# Designing a minibinder against a DUF3861 domain-containing protein

Our target is a bacterial DUF3861 domain-containing protein.

Target sequence: MEKRINKYHIDLKELELIDGSMAGKNLSFEFENHDDLFKIFYLIKNKNLFEDEKTSLEFTLGLKLFTEVLIKNKNHPLFEDLSPAISEFMKKLKSY

Starting binder sequence: SNMTPEERLAYLKETFARYLRIFGGKDNTDAYLQMLLDEFVFFHGASDAEEAELRKVLEAHKAQ

Predicted starting complex, target first:
């Protein structure tokens, strides 16, 4: 069945603010992705691109969400001319 | 996964072909389609040999 898709839930919660004001805001949403994100987290962690695991998690999630949005919105003017740079970046990541 | 190399390659080719059907419509630039390949190769950990086979899938898609 070609319509199978992975579904994820993400929570972002304020813990501490620079200005010392009361933290309490949160953002919660679900999203779909054709890829198994946890396999990708594992893949990138094992490339040892960064000194700590938290940076790898931030990088991986940010990269995957950004590229998915770009692919799904390829005609958006914001993404004009971005494909060659992304292609080059992915080749660089593979070689690492 | 517990796949043989042949099963893994078939899986990758089928998966990438589906990716192209969803995202790689005929009005896309060669640069965009190349980006789709390079992203897929990286995110699925494809070897150089596997990438060469996936490139053939891309060229077949472009010829349709």
């Amino acid at each position: 069945m070609e319509k199978r898709i992975n579904k994820y839930h993400i929570d972002l919660k304020e813990l501490e603010l620079i200005d010392g004001s009361m933290a309490g805001k949160n953002l919660s949403f679900e999203f779909e992705n054709h890829d198994d994100l946890f396999k990708i987290f594992y893949l990138i962690k094992n490339k040892n691109l960064f000194e700590d695991e938290k940076t790898s998690l931030e990088f991986t999630l940010g990269l995957k969400l950004f590229t998915e949005v770009l692919i799904k919105n390829k005609n958006h003017p914001l993404f004009e001319d971005l494909s060659p740079a992304i292609s080059e970046f992915m080749k660089k990541l593979k070689s690492y | 996964s517990n796949m043989t190399p042949e099963e893994r390659l078939a899986y990758l080719k089928e998966t990438f072909a589906r990716y192209l059907r969803i995202f790689g419509g005929k009005d896309n630039t060669d640069a965009y389609l190349q980006m789709l390949l390079d992203e897929f190769v990286f995110f699925h950990g494809a070897s150089d040999a596997e990438e060469a086979e996936l490139r053939k899938v891309l060229e077949a898609h472009k010829a349709q």

Every structure and every effect on binding described here is computed, not measured.

## Helix 2 and its flanks

Let's begin with three edits to the binder, F23Y, A31F and F42W, which together are predicted to destabilize the complex severely. In the starting design, F23 on helix 1 rests against target H34 and I71. On helix 2, A31 meets target P84, and F42 lies among target I44, K47, M90, L93 and K94. The variant has no reliable modelled pose. All three side chains grow, so crowding is plausible, but we cannot blame any one of them.

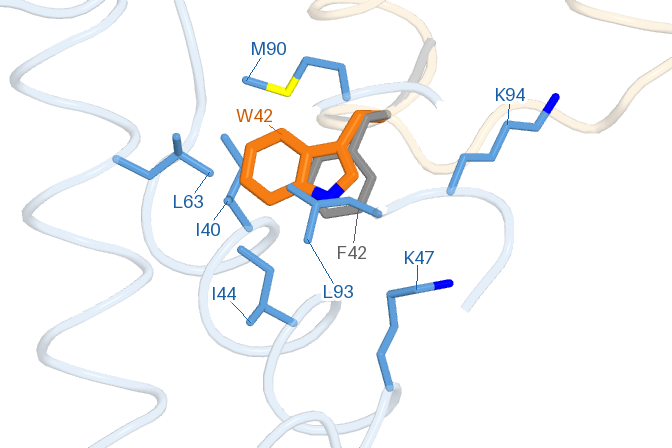
F42W laid onto the earlier design's pose near target I44, M90 and L93, with the old side chain gray, the new one orange and target residues blue. The close-ups each come from a single predicted structure, whose polar contacts are dashed; the description keeps to bonds found in a majority of the models.

Now take N28W with E51D. Affinity is expected to stay about the same. In the binder's loop, N28 hydrogen-bonds to target K74, whereas tryptophan finds no lasting partner. On helix 3, the shorter acid keeps the salt bridge to target K94. Gains elsewhere, including a salt bridge from binder E39 to target K64, may offset the loss. The starting design remains the running best.

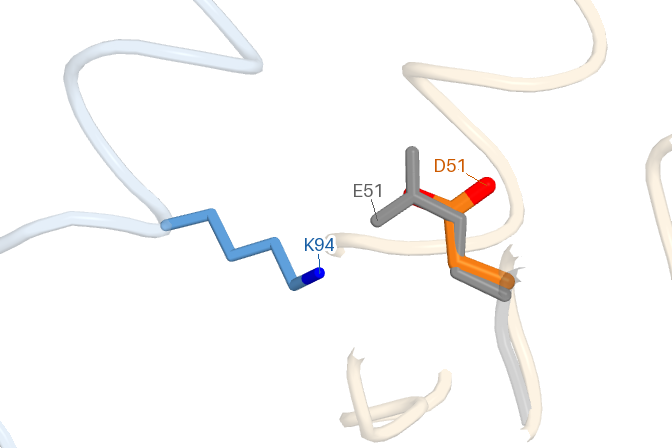
E51D beside target K94.

What about F23V alone? It is predicted to leave the complex about as stable, and we do not keep it. Valine gives up target H34 but still reaches I71, while binder E39 trades target T67 and I86 for a salt bridge with K64. A smaller nonpolar side chain seems adequate here.

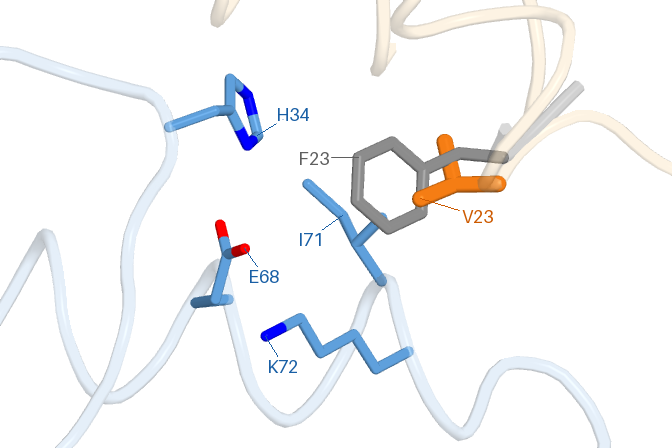
F23V with target H34, E68, I71 and K72.

D38R is expected to reduce affinity sharply. The aspartate, on helix 2, hydrogen-bonds to target S87 and lies against K91. With arginine, the binder cannot be placed with confidence, so we can only infer the cause: a long, positive side chain probably fits poorly beside that lysine.

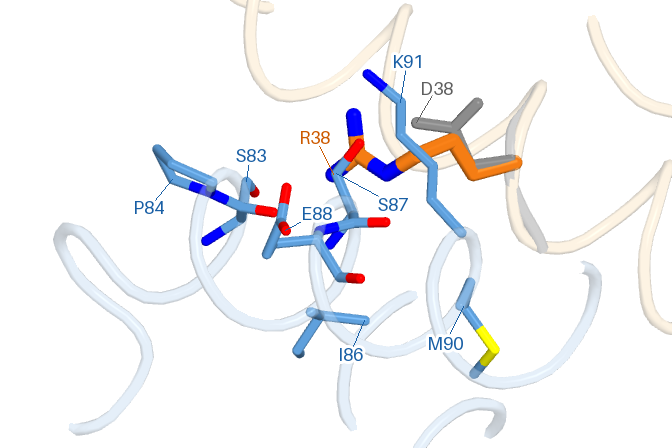
D38R laid onto the earlier design's pose, near target S87, M90 and K91.

Combine F23D, A31Y and L36S, and the edits are predicted to destabilize the complex. Binder D23 hydrogen-bonds to target H34 but brings its negative charge close to target E68. Binder Y31 spreads over target S83, P84 and S87, while S36 on helix 2 only grazes target I71, which leucine covered. The hydrogen bonds from binder Y32 and D38 also disappear. Repulsion, thinner packing and lost bonds could all contribute.

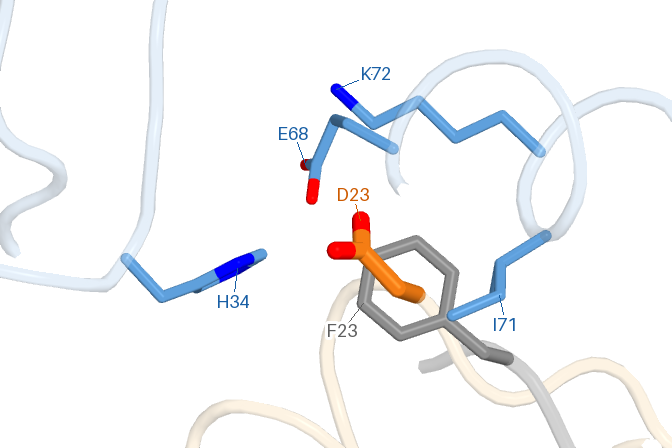
F23D near target H34, E68 and I71.

With L36I, we expect essentially no change in affinity. Leucine touches target I71, and isoleucine, which branches closer to the backbone, makes no consistent contact. That suggests this contact contributes little on its own. We stay with the starting design.

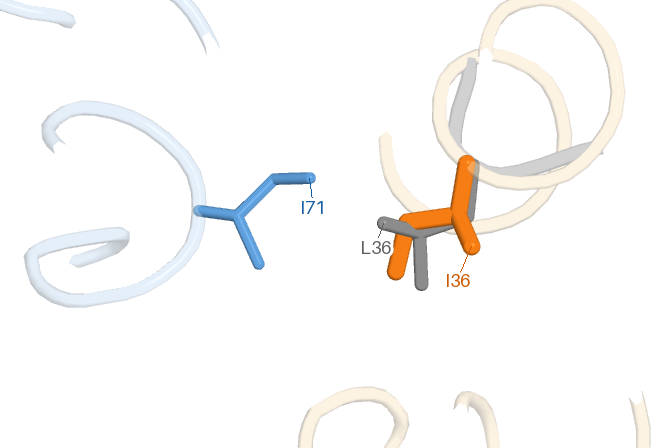
L36I and target I71.

## The surface around target M90

Our next variant, A31S, E39Q and F43H, is expected to reduce affinity. All three positions lie on helix 2. In the running best, A31 touches target P84, E39 lies along target T67, I86 and M90, and F43 nestles among target I40, L63, K64 and M90. The variant's pose is too uncertain to tell us what replaces those contacts. Polar histidine may suit that largely nonpolar patch poorly, though its effect is not isolated.

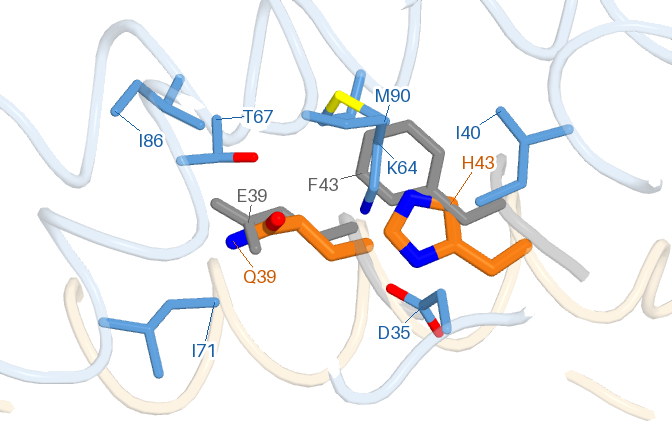
F43H and E39Q with target I40, K64, T67 and M90.

Pairing I22E with F42V is predicted to stabilize the complex. On helix 1, glutamate keeps isoleucine's contact with target H34 and adds a hydrogen bond to it. On helix 2, valine lets go of target I44 and K47 but holds M90, L93 and K94. The new bond may help, and a compact side chain seems sufficient at 42, but we cannot divide the credit. Both edits enter the running best.

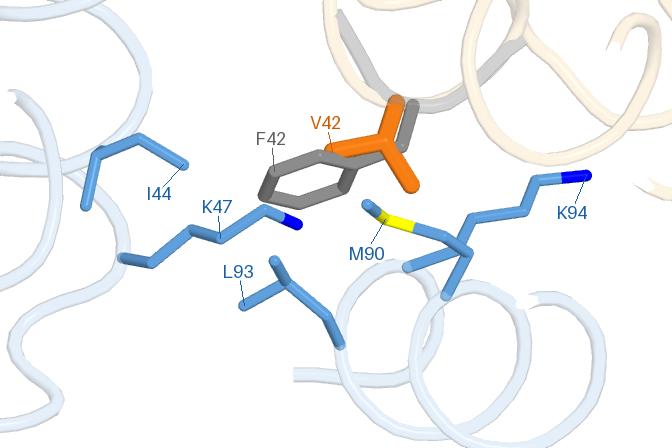
F42V among target I44, K47, M90, L93 and K94.

From there, M35Q, F43T and E51Q are expected to reduce affinity greatly. On helix 2, glutamine at 35 gains a hydrogen bond to target S83 but loses methionine's contact with target L70. Threonine at 43 retains target I40 and K64 while losing L63 and M90. Neutral Q51 still touches target K94, without the salt bridge. Giving up nonpolar packing and a charge pair together probably costs much more than the new bond returns.

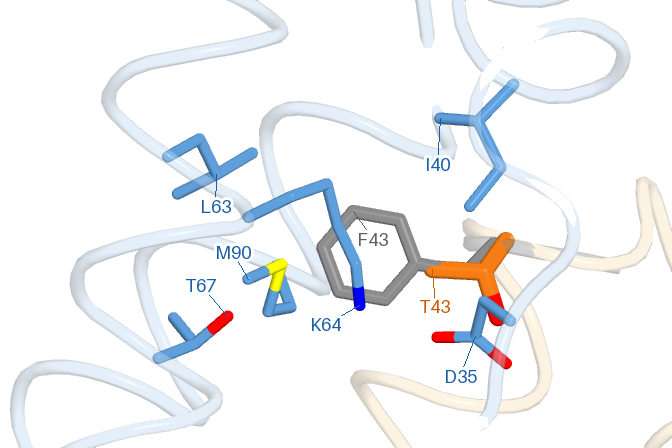
F43T with target I40, L63, K64 and M90.

## The loop facing target K74

Consider N28S, which is predicted to stabilize the complex. Serine loses asparagine's hydrogen bond to target K74 and hardly reaches that residue. But notice its neighbour: binder D27 now forms a salt bridge with target K74 and a hydrogen bond to target N75. A small side chain at 28 may let the aspartate engage, outweighing the packing that binder Y19 and E39 lose elsewhere. We carry N28S forward.

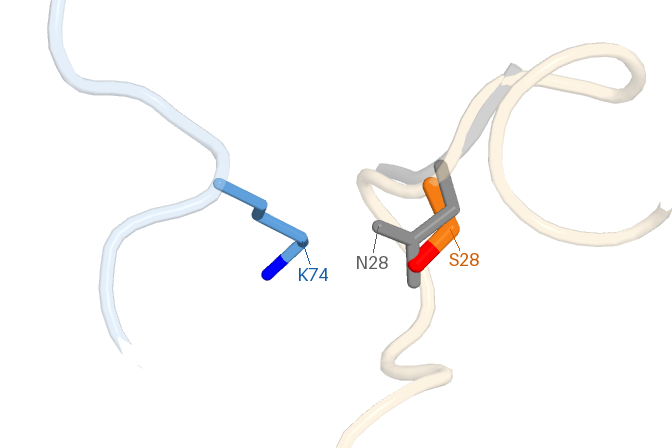
N28S beside target K74.

At the same position, S28R is expected to reduce affinity. Arginine makes more contact with target K74 than serine does, but it sets positive charge beside positive charge, and binder D27 loses its hydrogen bond to target N75. Repulsion and a disturbed neighbour are the likely costs, so serine stays.

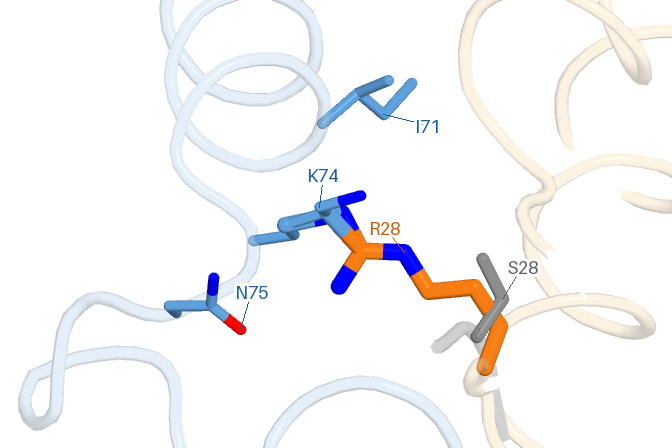
S28R with target I71, K74 and N75.

## Helix 2 along target S87

Together, Q34Y, M35V and S47W are predicted to destabilize the complex. Before and after the edits, binder position 34 on helix 2 only skims target S87, and position 47 in the following loop only skims target K94. The clearer change is at 35, where valine keeps target S83 and I86 and adds S87, but misses L70. Glutamine missed it too, so methionine's nonpolar reach may matter, although neither edit is tested alone.

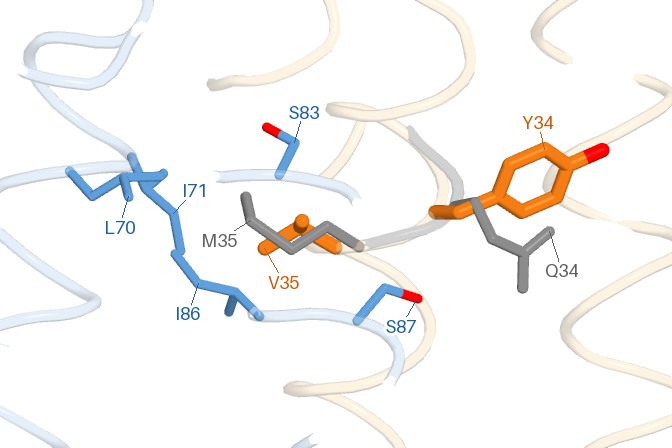
M35V and Q34Y near target L70, S83, I86 and S87.

Suppose we make D38S and S47E. This pair is expected to reduce affinity. Serine at 38 touches target S87 and M90, but lacks aspartate's hydrogen bond to S87 and its contact with target K91. Glutamate at 47 finds no steady partner, where there was little contact to lose. I would suspect position 38 first, since arginine there also fares poorly.

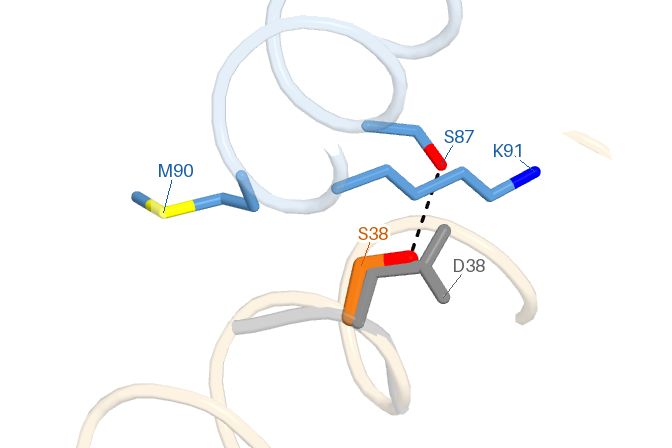
D38S with target S87, M90 and K91.

## Around target H34 and D35

Y19R, Y32F and G45D, taken together, are expected to enhance affinity. On helix 1, Y19 only brushes target I71, whereas arginine lies against target H34 and forms a salt bridge with D35. On helix 2, F32 gives up tyrosine's hydrogen bond to the backbone of target I71, but its ring stays against I71 and K74. In the loop, D45 makes fuller contact with target L43 than glycine does.

Elsewhere, binder F23 gains a backbone hydrogen bond to target K74, and binder E39 pairs with target K64, though it also approaches the negative target D35. The arginine's salt bridge is an attractive explanation, but the credit belongs to the group. All three edits join the running best.

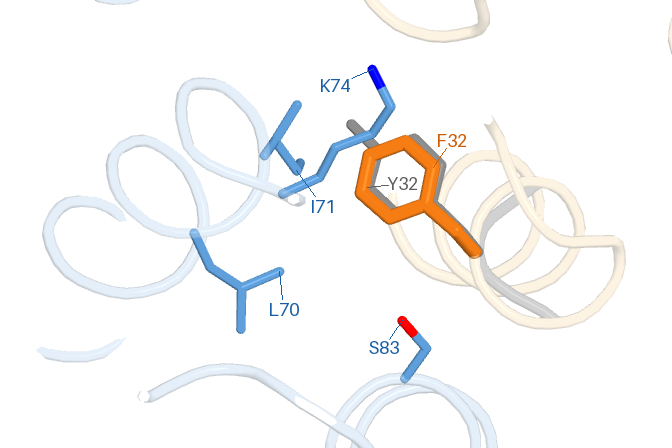
Y32F with target L70, I71, K74 and S83.

For H44R, the prediction is little change in the stability of the complex. Histidine, at the end of helix 2, already hydrogen-bonds to target D35. Arginine makes a salt bridge there and hydrogen-bonds to target H34, including its backbone. These richer contacts do not explain the flat result; perhaps binder R19 already satisfies that charge. We keep histidine.

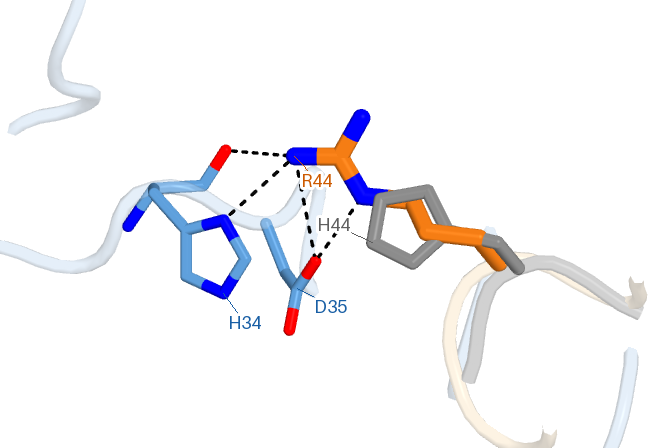
H44R beside target H34 and D35.

A variant carrying S28A, Q34R and E39L is predicted to destabilize the complex. Alanine settles against target K74, and binder position 34 still scarcely meets target S87. Leucine at 39 keeps target M90 and adds T67 and I71, but cannot form glutamate's salt bridge with K64. Helix 1 feels the change too: R19 leaves target H34 and D35 for E68, and binder E22 loses its hydrogen bond to target H34. The added packing apparently fails to repay those polar losses.

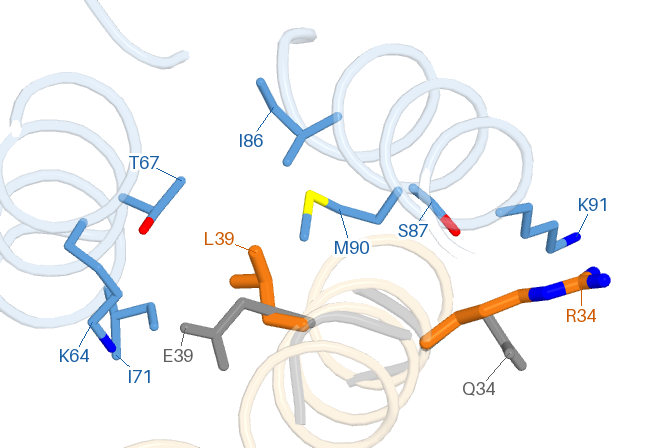
E39L and Q34R with target K64, T67, I71, S87 and M90.

## Beside target I71 and K74

And S28A by itself? It is expected to leave affinity much as it is, so the running best keeps serine. Alanine sits more closely against target K74 with no evident benefit, which fits the idea that being small is what counts here. It also points to Q34R or E39L as the trouble in the previous variant, with the contacts implicating E39L.

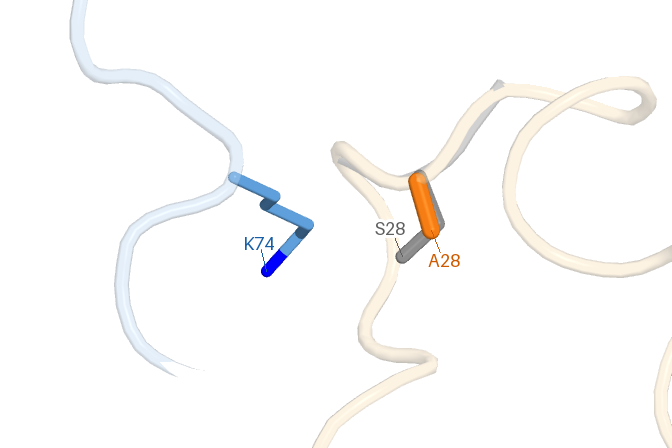
S28A beside target K74.

F32S is predicted to destabilize the complex. The phenylalanine ring covers target I71 and K74, while serine makes only glancing contact with target K74 and S83. Compare that with Y32F, which removes just the hydroxyl. The ring's nonpolar surface appears to be the useful part, and phenylalanine stays.

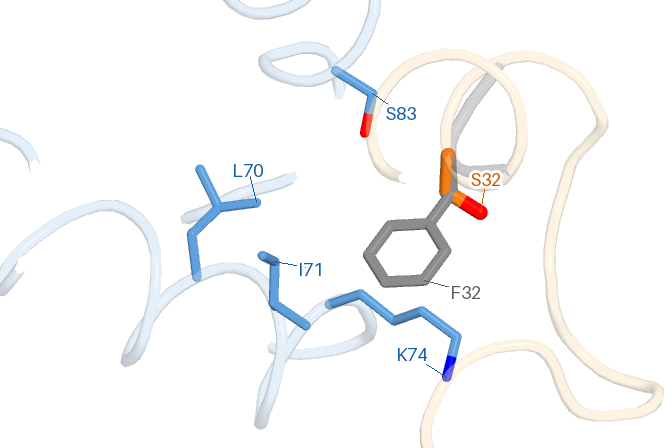
F32S with target L70, I71, K74 and S83.

## The whole interface

The best design overall carries Y19R, I22E, N28S, Y32F, F42V and G45D. It is expected to enhance affinity greatly over the start, and its interface is modelled with confidence.

Final binder sequence: SNMTPEERLAYLKETFARRLREFGGKDSTDAFLQMLLDEFVVFHDASDAEEAELRKVLEAHKAQ

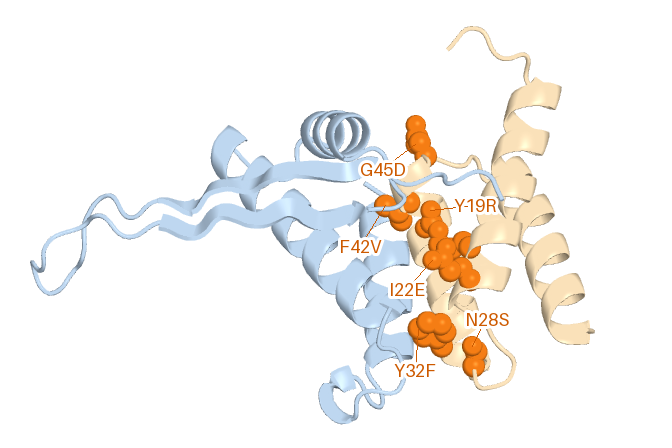
The whole final complex, with the target pale blue, the binder pale orange and the side chains that differ from the start as orange spheres.

So what does this target want? The predictions favor a nonpolar face on binder helix 2: a ring at 32 against target I71 and K74, methionine at 35 reaching target L70, and phenylalanine at 43 among target I40, L63 and M90. Valine appears to be enough at binder positions 42 and 23.

Around that face, they favor matched polar partners. Binder R19, E22 and H44 address target H34 and D35. Binder D38 bonds to target S87, and other acids meet the target's lysines: D27 with K74, E39 with K64, and D48 and E51 with K94. Beside binder D27, position 28 does best with a small residue, serine or alanine.

The predictions argue against arginine at binder positions 28 and 38, both near target lysines, and against stripping the ring from 32. More tentatively, because those edits come in groups, they discourage shorter or more polar side chains at 35 and 43, removing the acids at 38 and 39, placing an acid at 23, and enlarging 23, 31 and 42 all at once.